# Antibody Fv variants against a Thalassospira TfoX C-terminal domain

The binder covered a mostly helical surface of the TfoX C-terminal domain-containing protein from Thalassospira, where alanine and leucine side chains lay among charged and polar residues. All structures were predicted, and every statement about binding was inferred from them rather than measured.

Target sequence: MRNIGPKSSREISEIGIENRDELRALGIEETTRRLLFRFGSEKKISLNYLYALEGAIHDRDWRDITPTRKQELRALLDALRHELSGDQA

Starting Fv: VH: QITLKESGPTLVKPTQTLTLTCTFSGFSPPTSIIWDSWIRQPPGKALEWLASILLSTYTVNNPSLKSRLTVTKDTSKNQVVLTMTNMDPVDTATYYCARPDSPEPDTSGFDVWGQGTLVTVSS VL: DIQMTQSPSSLSTSVGDRVTITCRASQGIGKELAWYQQKPGKAPKLLIYAASRLQSGVASRFSGSGSGTDFTFTISSLQPEDVATYFCQQLFTGTLTFGQGTKLEIK

The two are predicted to dock like this:
């Protein structure tokens, strides 16, 4: 997948996503939630990771994501981190 | 296809607290980042954004309304709730809930709106 | 916050005419601008996003252009069903703002 390196591709596959169509069907919010749940204690899921996922979903270079969309992805990441750290194990 | 509907009182007295509920049904595109938002429109006047919520915890309020606004979201009930304190006759408006629902990657506007509910603030 | 100024405030013209509405942002917003149509008693309908991209299901007579601070909305040939108020909205910041609206009528 575009923007997704070998390590990230393996991590995405571990949450049940094998191709771009499956990534699009699950979407950015749920993909990020699953990655944070599975790998959050072992690895930081960075904002750049979300940029790569967003670009892969839309078949675009992650550096072409608009400033407003980047702000939304930051807000999403922050909100999901809060949701997972505050609610349950 | 997602749908939204506003519900709540249509008449409140000055100083009272307004509580409006947006009930949503159906599904949004999974590629969308869902900001459930409240927007109002005084009769014959411009639209004014009030507040938005992402997930159940991340909120942004219009700073011009200070701390009069609280937005909460209960995903188990498919509801987004606006609470607005110290209502005044100038707050008379149609209140809409809306969300971005486009599968497109760039920021899109609000593609889905409720029908709106007129709230009159009068003695 | 970013203020959005529309002009004209109202416009009356004939079926088949070209309609032009402008929107000016108080600071640069790139292409983070949307246009809405609102008919009396109805919620707004999104027509154009990202300044120039047509929303799915919207007629091709509607178009938008511009970037930075100056934006234009155009109806290439006015139809009777286009009688409405039109709003622009900036999406550059999280504190969203709308233009004051342009009321479009047919002579």
């Amino acid at each position: 997948m575009r923007n997704i390196g070998p390590k990230s591709s393996r991590e995405i596959s571990e949450i049940g996503i094998e191709n771009r169509d499956e990534l699009r069907a699950l979407g950015i919010e749920e993909t990020t939630r699953r990655l944070l749940f599975r790998f959050g204690s072992e690895k930081k899921i960075s904002l750049n990771y979300l940029y790569a996922l967003e670009g892969a979903i839309h078949d675009r270079d992650w550096r072409d994501i608009t400033p407003t969309r980047k702000q939304e992805l930051r807000a999403l990441l922050d909100a999901l981190r809060h949701e997972l750290s505050g609610d349950q194990a | 296809q997602i749908t939204l509907k506003e519900s709540g009182p249509t008449l409140v007295k000055p100083t009272q607290t307004l509580t409006l509920t947006c009930t949503f049904s159906g599904f949004s595109p999974p590629t969308s980042i869902i900001w459930d938002s409240w927007i109002r429109q005084p009769p014959g006047k411009a639209l004014e954004w009030l507040a938005s919520i992402l997930l159940s915890t991340y909120t942004v309020n219009n700073p011009s309304l200070k701390s009069r606004l609280t937005v909460t979201k209960d995903t188990s009930k498919n509801q987004v709730v606006l609470t607005m304190t110290n209502m005044d006759p100038v707050d008379t408006a149609t209140y809409y809930c809306a969300r971005p629902d486009s599968p497109e990657p760039d920021t899109s506007g609000f593609d889905v709106w409720g029908q709106g509910t007129l709230v009159t603030v009068s003695s | 916050d970013i203020q959005m100024t529309q002009s004209p405030s109202s416009l009356s013209t004939s079926v088949g005419d070209r309609v032009t509405i402008t929107c000016r942002a108080s600071q640069g917003i790139g292409k983070e601008l949307a246009w809405y149509q609102q008919k009396p008693g109805k919620a707004p309908k999104l027509l154009i996003y990202a300044a120039s991209r047509l929303q799915s299901g919207v007629a091709s007579r509607f178009s938008g252009s511009g970037s930075g601070t100056d934006f234009t909305f155009t109806i290439s040939s006015l139809q009777p069903e286009d009688v409405a108020t039109y709003f622009c909205q900036q999406l550059f910041t999280g504190t969203l703002t709308f233009g004051q609206g342009t009321k479009l009528e047919i002579k």

Binder residues are marked HC (heavy chain) or LC (light chain), and numbering is sequential along each chain. Each step was made on, and compared with, the best design so far, called the working design.

## HC Ile33 to Tyr and HC Leu54 to Asn

HC Ile33 in CDR-H1, which touched target Ile28, Arg69, Glu72, Leu73 and Leu76, became Tyr. HC Leu54 in CDR-H2, which lay against target Ala75 and Leu76, became Asn. The pair was predicted to be harmful and was dropped. The variant could not be placed reliably on the target. Crowding by the ring or loss of nonpolar contact may have been responsible.

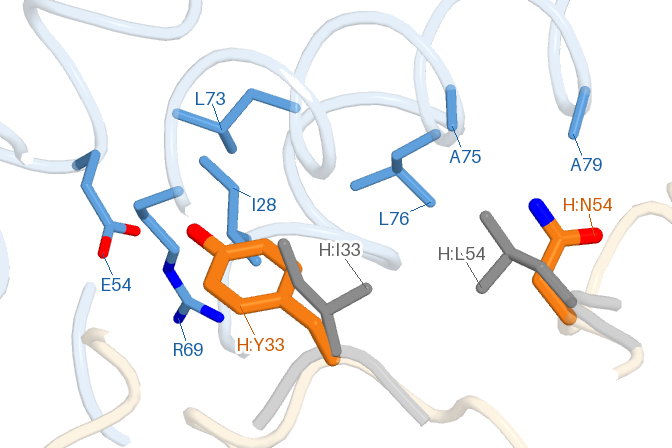
HC Ile33 to Tyr and HC Leu54 to Asn are overlaid on the earlier pose, with old side chains gray, new ones orange and target residues, including Ile28 and Leu76, blue. Dashes in these pictures mark polar contacts in a single prediction; some don't hold up in repeat predictions, and the text doesn't count them.

## HC Pro105 to Tyr

Tyr replaced HC Pro105 in CDR-H3, which rested on target His58 and Arg60 and made a backbone hydrogen bond with Arg69. The calculation disfavored this mutation. No dependable pose emerged, so a poor fit of the larger ring is only a possibility.

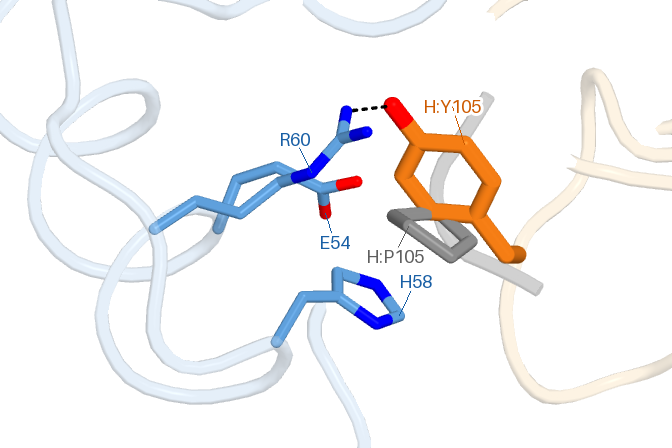
HC Pro105 to Tyr is shown with target Glu54, His58 and Arg60.

## HC Pro103 to Thr and LC Gly94 to Leu

HC Pro103 in CDR-H3, which grazed target His58, became Thr, and LC Gly94 in CDR-L3, which had no consistent partner, became Leu. The variant was a better predicted binder and became the working design. HC Thr103 still only grazed His58, while LC Leu94 just reached target Gln71 and Glu72. These faint contacts did not clearly explain the gain.

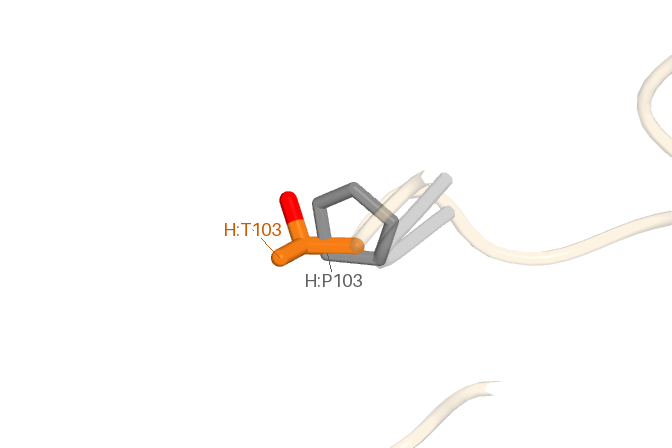
HC Pro103 to Thr is shown, with no target residue near enough to draw.

## HC Pro100 to Arg

Arg replaced HC Pro100, a CDR-H3 residue with no lasting target contact. This mutation was predicted to be highly advantageous and was kept. HC Arg100 formed a salt bridge with target Glu72, and HC Ser102 gained hydrogen bonds to target Arg69 and Glu72. Pairing the acidic side chain and anchoring the loop probably outweighed the contacts lost with target Ala25, Ile57 and Thr68.

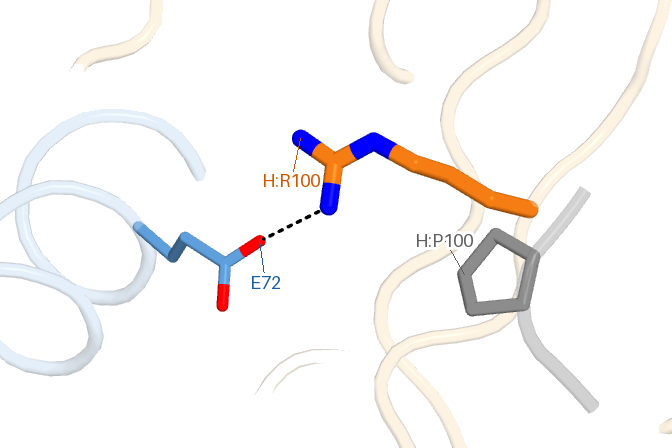
HC Pro100 to Arg is shown with target Glu72.

## HC Leu54 to Val

HC Leu54, which covered target Ala75 and Leu76, was shortened to Val. The result was a poorer predicted binder. Val held Leu76 but lost Ala75, suggesting that leucine's reach was needed to span this nonpolar patch of helix.

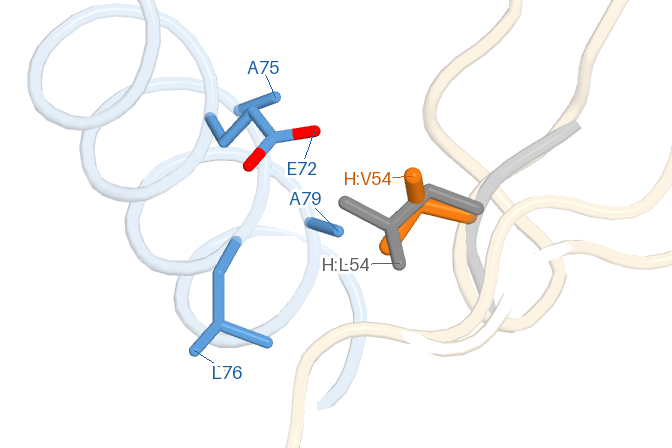
HC Leu54 to Val is shown with target Ala75, Leu76 and Ala79.

## HC Ile33 to Asn

HC Ile33, now seated against target Arg69, Glu72 and Leu76, became Asn. The calculation strongly disfavored the change. Asn only brushed target Glu29, Arg69 and Leu76, and HC Trp35 and HC Ser102 lost their hydrogen bonds to Glu72. A polar amide probably suited Leu76 poorly, and the looser fit may have unsettled the neighboring bonds.

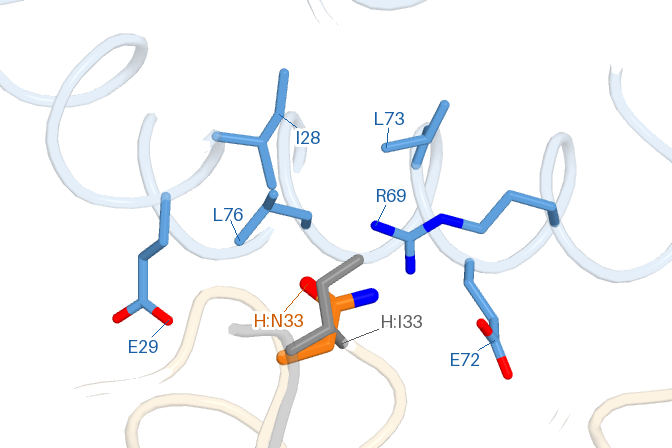
HC Ile33 to Asn is shown with target Glu29, Arg69, Glu72 and Leu76.

## LC Glu32 to Asp and LC Leu94 to Tyr

LC Glu32 in CDR-L1, which contacted target Thr68, became Asp, while LC Leu94, against target Gln71, became Tyr. Together they were predicted to be damaging. Asp gained a hydrogen bond to Thr68, and Tyr bonded to the Gln71 backbone, so the contacts did not explain the result. In general, new hydrogen bonds need not repay the cost of displacing water.

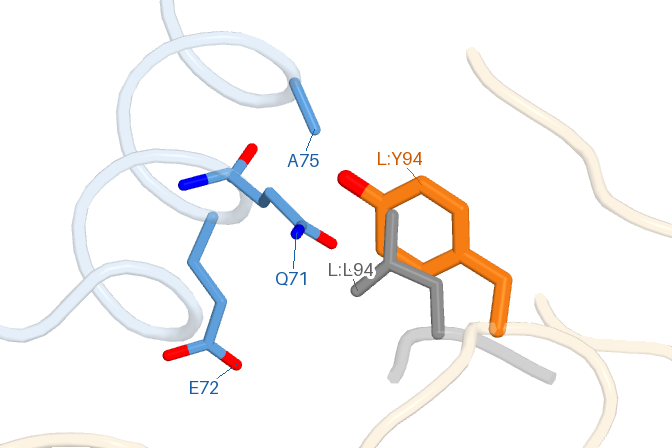
LC Leu94 to Tyr is shown with target Gln71, Glu72 and Ala75.

## HC Leu54 to Ala and HC Leu55 to Val

In CDR-H2, HC Leu54, on target Ala75 and Leu76, became Ala, and HC Leu55, on target Ala79 and Leu80, became Val. This step gave a much poorer predicted binder, with no trustworthy pose. Shortening both side chains probably removed much of the hydrophobic contact with this helix, though their shares could not be separated.

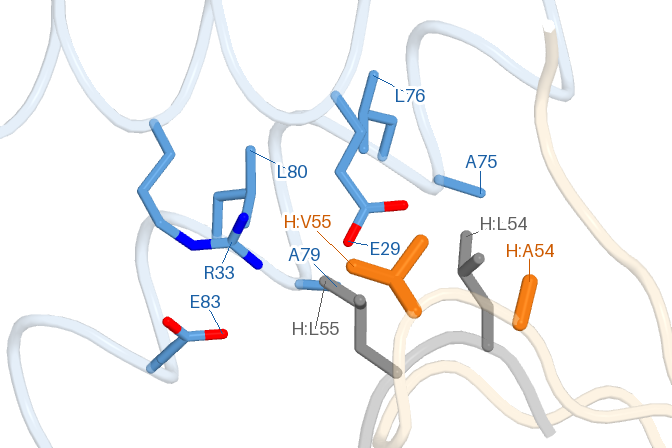
HC Leu54 to Ala and HC Leu55 to Val are shown with target Ala75, Leu76, Ala79 and Leu80.

## HC Glu104 to Gly

Gly replaced HC Glu104 in CDR-H3, which lightly touched target His58 and Arg69. The mutation was predicted to be helpful and entered the working design. Gly itself only skimmed target Glu54, His58 and Arg69, but HC Ser102 and the HC Thr103 backbone gained hydrogen bonds to Arg69, and HC Thr57 met target Glu83. Glycine may have let the loop settle, or relieved charge repulsion near Glu54.

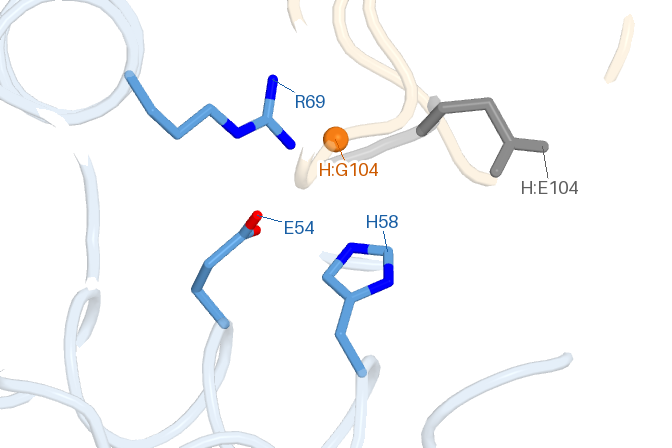
HC Glu104 to Gly is shown with target Glu54, His58 and Arg69.

## HC Leu55 to Tyr

HC Leu55, which lay against target Glu29, Ala79 and Leu80, became Tyr. This was predicted to be very harmful. Tyr kept those contacts, reached target Leu76 and hydrogen-bonded to Glu29, while HC Thr57 lost target Glu83. The bulky ring may have shifted CDR-H2, but the contacts hardly accounted for so large a penalty.

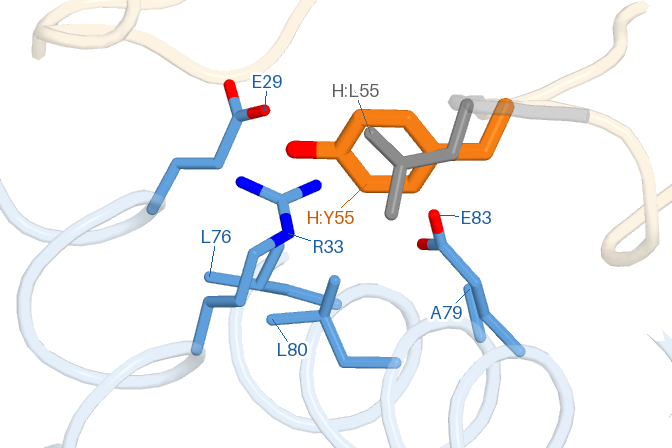
HC Leu55 to Tyr is shown with target Glu29, Leu76, Ala79 and Leu80.

## HC Pro105 to Leu and LC Leu94 to Ile

HC Pro105, resting on target His58, became Leu. LC Leu94, in marginal contact with target Gln71, Glu72 and Ala75, became Ile. The pair was heavily disfavored by the calculation. HC Leu105 contacted target Arg60 instead of His58, LC Ile94 grazed only Gln71, and HC Thr103 lost its backbone bond to target Arg69. A disturbed CDR-H3 was a plausible cause, although neither mutation was tested alone.

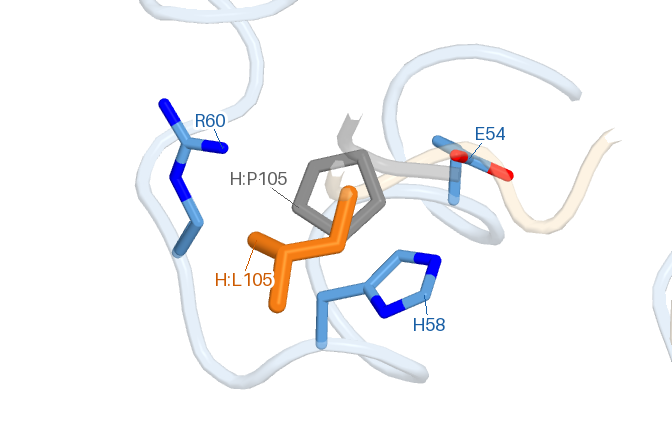
HC Pro105 to Leu is shown with target Glu54, His58 and Arg60.

## HC Gly104 to Pro

Pro replaced HC Gly104, which skimmed target Glu54, His58 and Arg69. The variant was a far poorer predicted binder. Pro pressed more closely on those residues, but hydrogen bonds from HC Ser102 to Arg69 and from the HC Thr103 backbone to His58 disappeared. Since Gly outperformed both Glu and Pro, the loop probably needed flexibility or minimal bulk here.

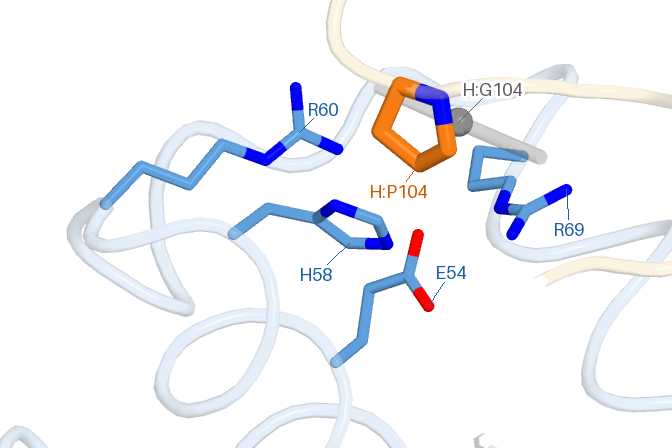
HC Gly104 to Pro is shown with target Glu54, His58 and Arg69.

## HC Ile33 to Leu

HC Ile33, in contact with target Glu72 and Leu76, became Leu. The mutation was predicted to be tolerated, without clear gain, so Ile stayed. Leu additionally reached target Ile28 and Arg69, while HC Ser102 and HC Thr103 lost hydrogen bonds to Arg69. Alongside the Asn and Tyr variants, this suggested a preference for a medium-sized aliphatic side chain.

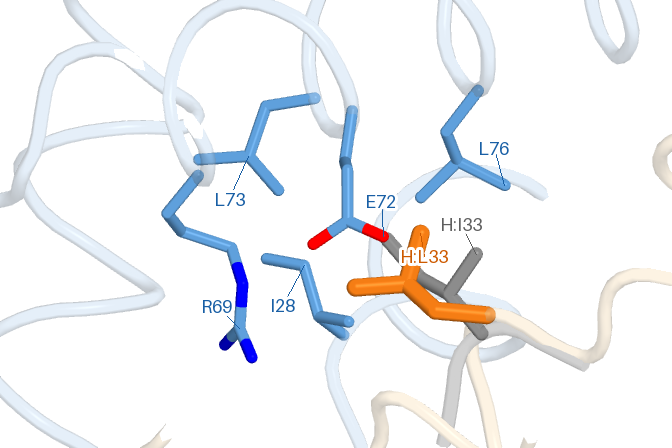
HC Ile33 to Leu is shown with target Ile28, Arg69, Glu72 and Leu76.

## HC Thr103 to Pro

HC Thr103, whose backbone bonded to target His58 and Arg69, was returned to Pro. The reversal was predicted to be harmless but no improvement, and Thr was retained. Pro made the same backbone bonds, so the side chain appeared to matter little. This hinted that LC Leu94 had supplied the earlier joint gain, although the surrounding loop had since changed.

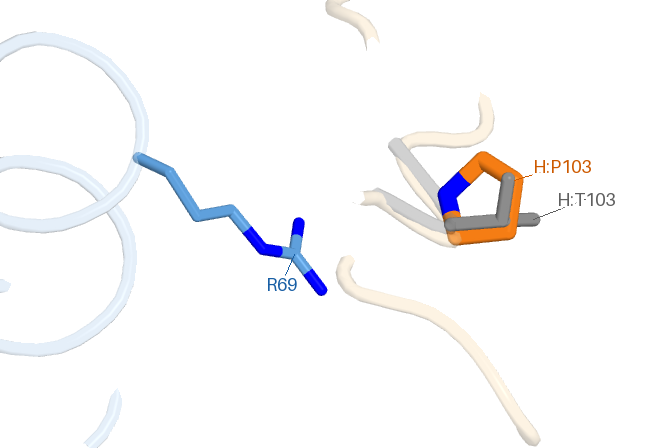
HC Thr103 to Pro is shown with target Arg69.

## HC Pro105 to Ser and LC Gly30 to Lys

HC Pro105, on target His58, became Ser, and LC Gly30 in CDR-L1, without a stable contact, became Lys. The combination was predicted to be severely damaging. Ser traded His58 for a backbone hydrogen bond with target Arg60, and Lys reached target Pro67. HC Thr103 lost its bond to target Arg69, and HC Thr57 left target Glu83. Removing proline may have loosened CDR-H3, but Lys could also have contributed.

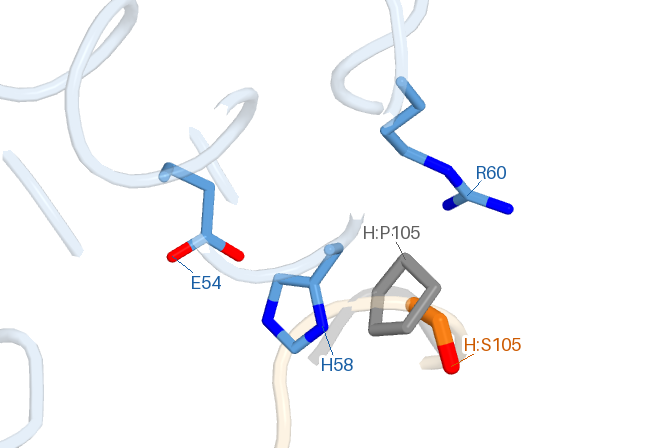
HC Pro105 to Ser is shown with target Glu54, His58 and Arg60.

## HC Pro105 to His

HC Pro105, still against target His58, was changed to His on its own. The calculation favored the working design over this variant. The new ring touched target His58 and Arg60, yet the same HC Thr103 and HC Thr57 contacts were lost. Every variant lacking this proline had fared worse, consistent with its rigid backbone shaping the loop.

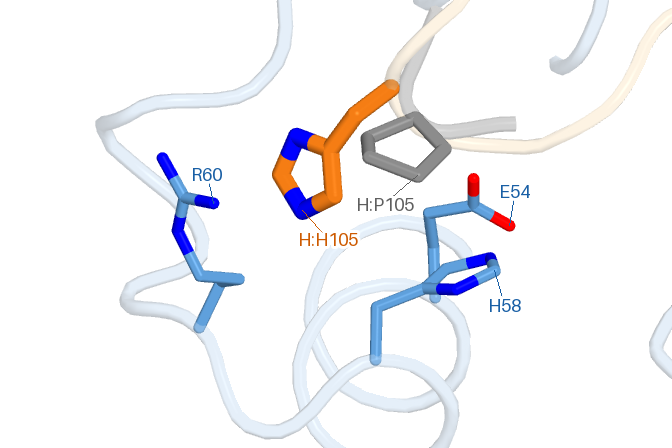
HC Pro105 to His is shown with target Glu54, His58 and Arg60.

## LC Leu91 to Lys

Lys replaced LC Leu91 in CDR-L3, which only just reached target Thr68. The mutation was predicted to be neutral and was not adopted. Lys touched Thr68 just as lightly, and heavy-chain contacts were both gained and lost. This side chain probably contributed little to the interface.

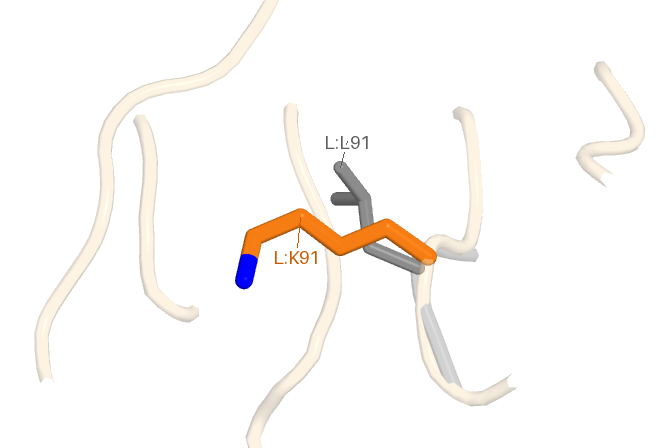
LC Leu91 to Lys is shown, with no target residue near enough to draw.

## The final design

The best design carried HC Pro100 to Arg, HC Pro103 to Thr, HC Glu104 to Gly and LC Gly94 to Leu. It was a far better predicted binder than the starting Fv, and its interface was modelled with confidence.

Final Fv: VH: QITLKESGPTLVKPTQTLTLTCTFSGFSPPTSIIWDSWIRQPPGKALEWLASILLSTYTVNNPSLKSRLTVTKDTSKNQVVLTMTNMDPVDTATYYCARRDSTGPDTSGFDVWGQGTLVTVSS VL: DIQMTQSPSSLSTSVGDRVTITCRASQGIGKELAWYQQKPGKAPKLLIYAASRLQSGVASRFSGSGSGTDFTFTISSLQPEDVATYFCQQLFTLTLTFGQGTKLEIK

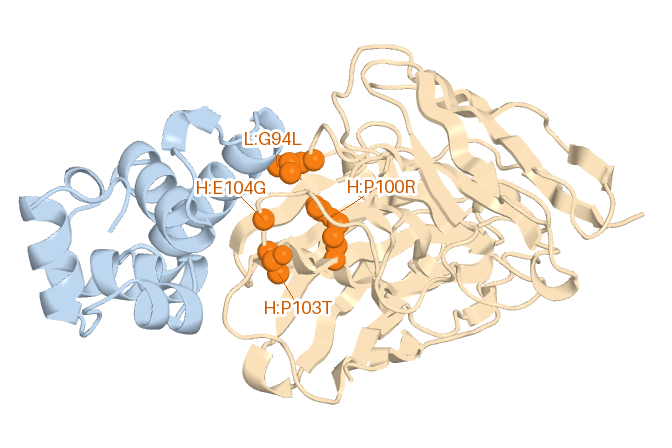
The final complex is shown with the target pale blue, the binder pale orange and side chains that differ from the start as orange spheres.

## What the predictions favored

Along the target's nonpolar stretch of Ala75, Leu76, Ala79 and Leu80, the predictions favored medium-sized aliphatic side chains: Ile or Leu at HC 33, and Leu at HC 54 and HC 55. HC Trp35, Thr57 and Tyr58 also lined this helix but were not varied.

On the polar side, they favored Arg at HC 100 to pair with target Glu72. They also favored Gly at HC 104 followed by Pro at HC 105, which probably positioned HC Ser102 and the HC 103 backbone for hydrogen bonds around target His58, Arg69 and Glu72. HC 103 accepted Thr or Pro, and LC 91 accepted Leu or Lys. Support for Leu at LC 94 was indirect.

The predictions argued against a polar residue at HC 33, shorter side chains in place of the CDR-H2 leucines, Tyr at HC 55, Pro at HC 104 and replacement of HC Pro105. Extra contacts at a mutated position were a poor guide, especially when hydrogen bonds from CDR-H3 were lost in exchange.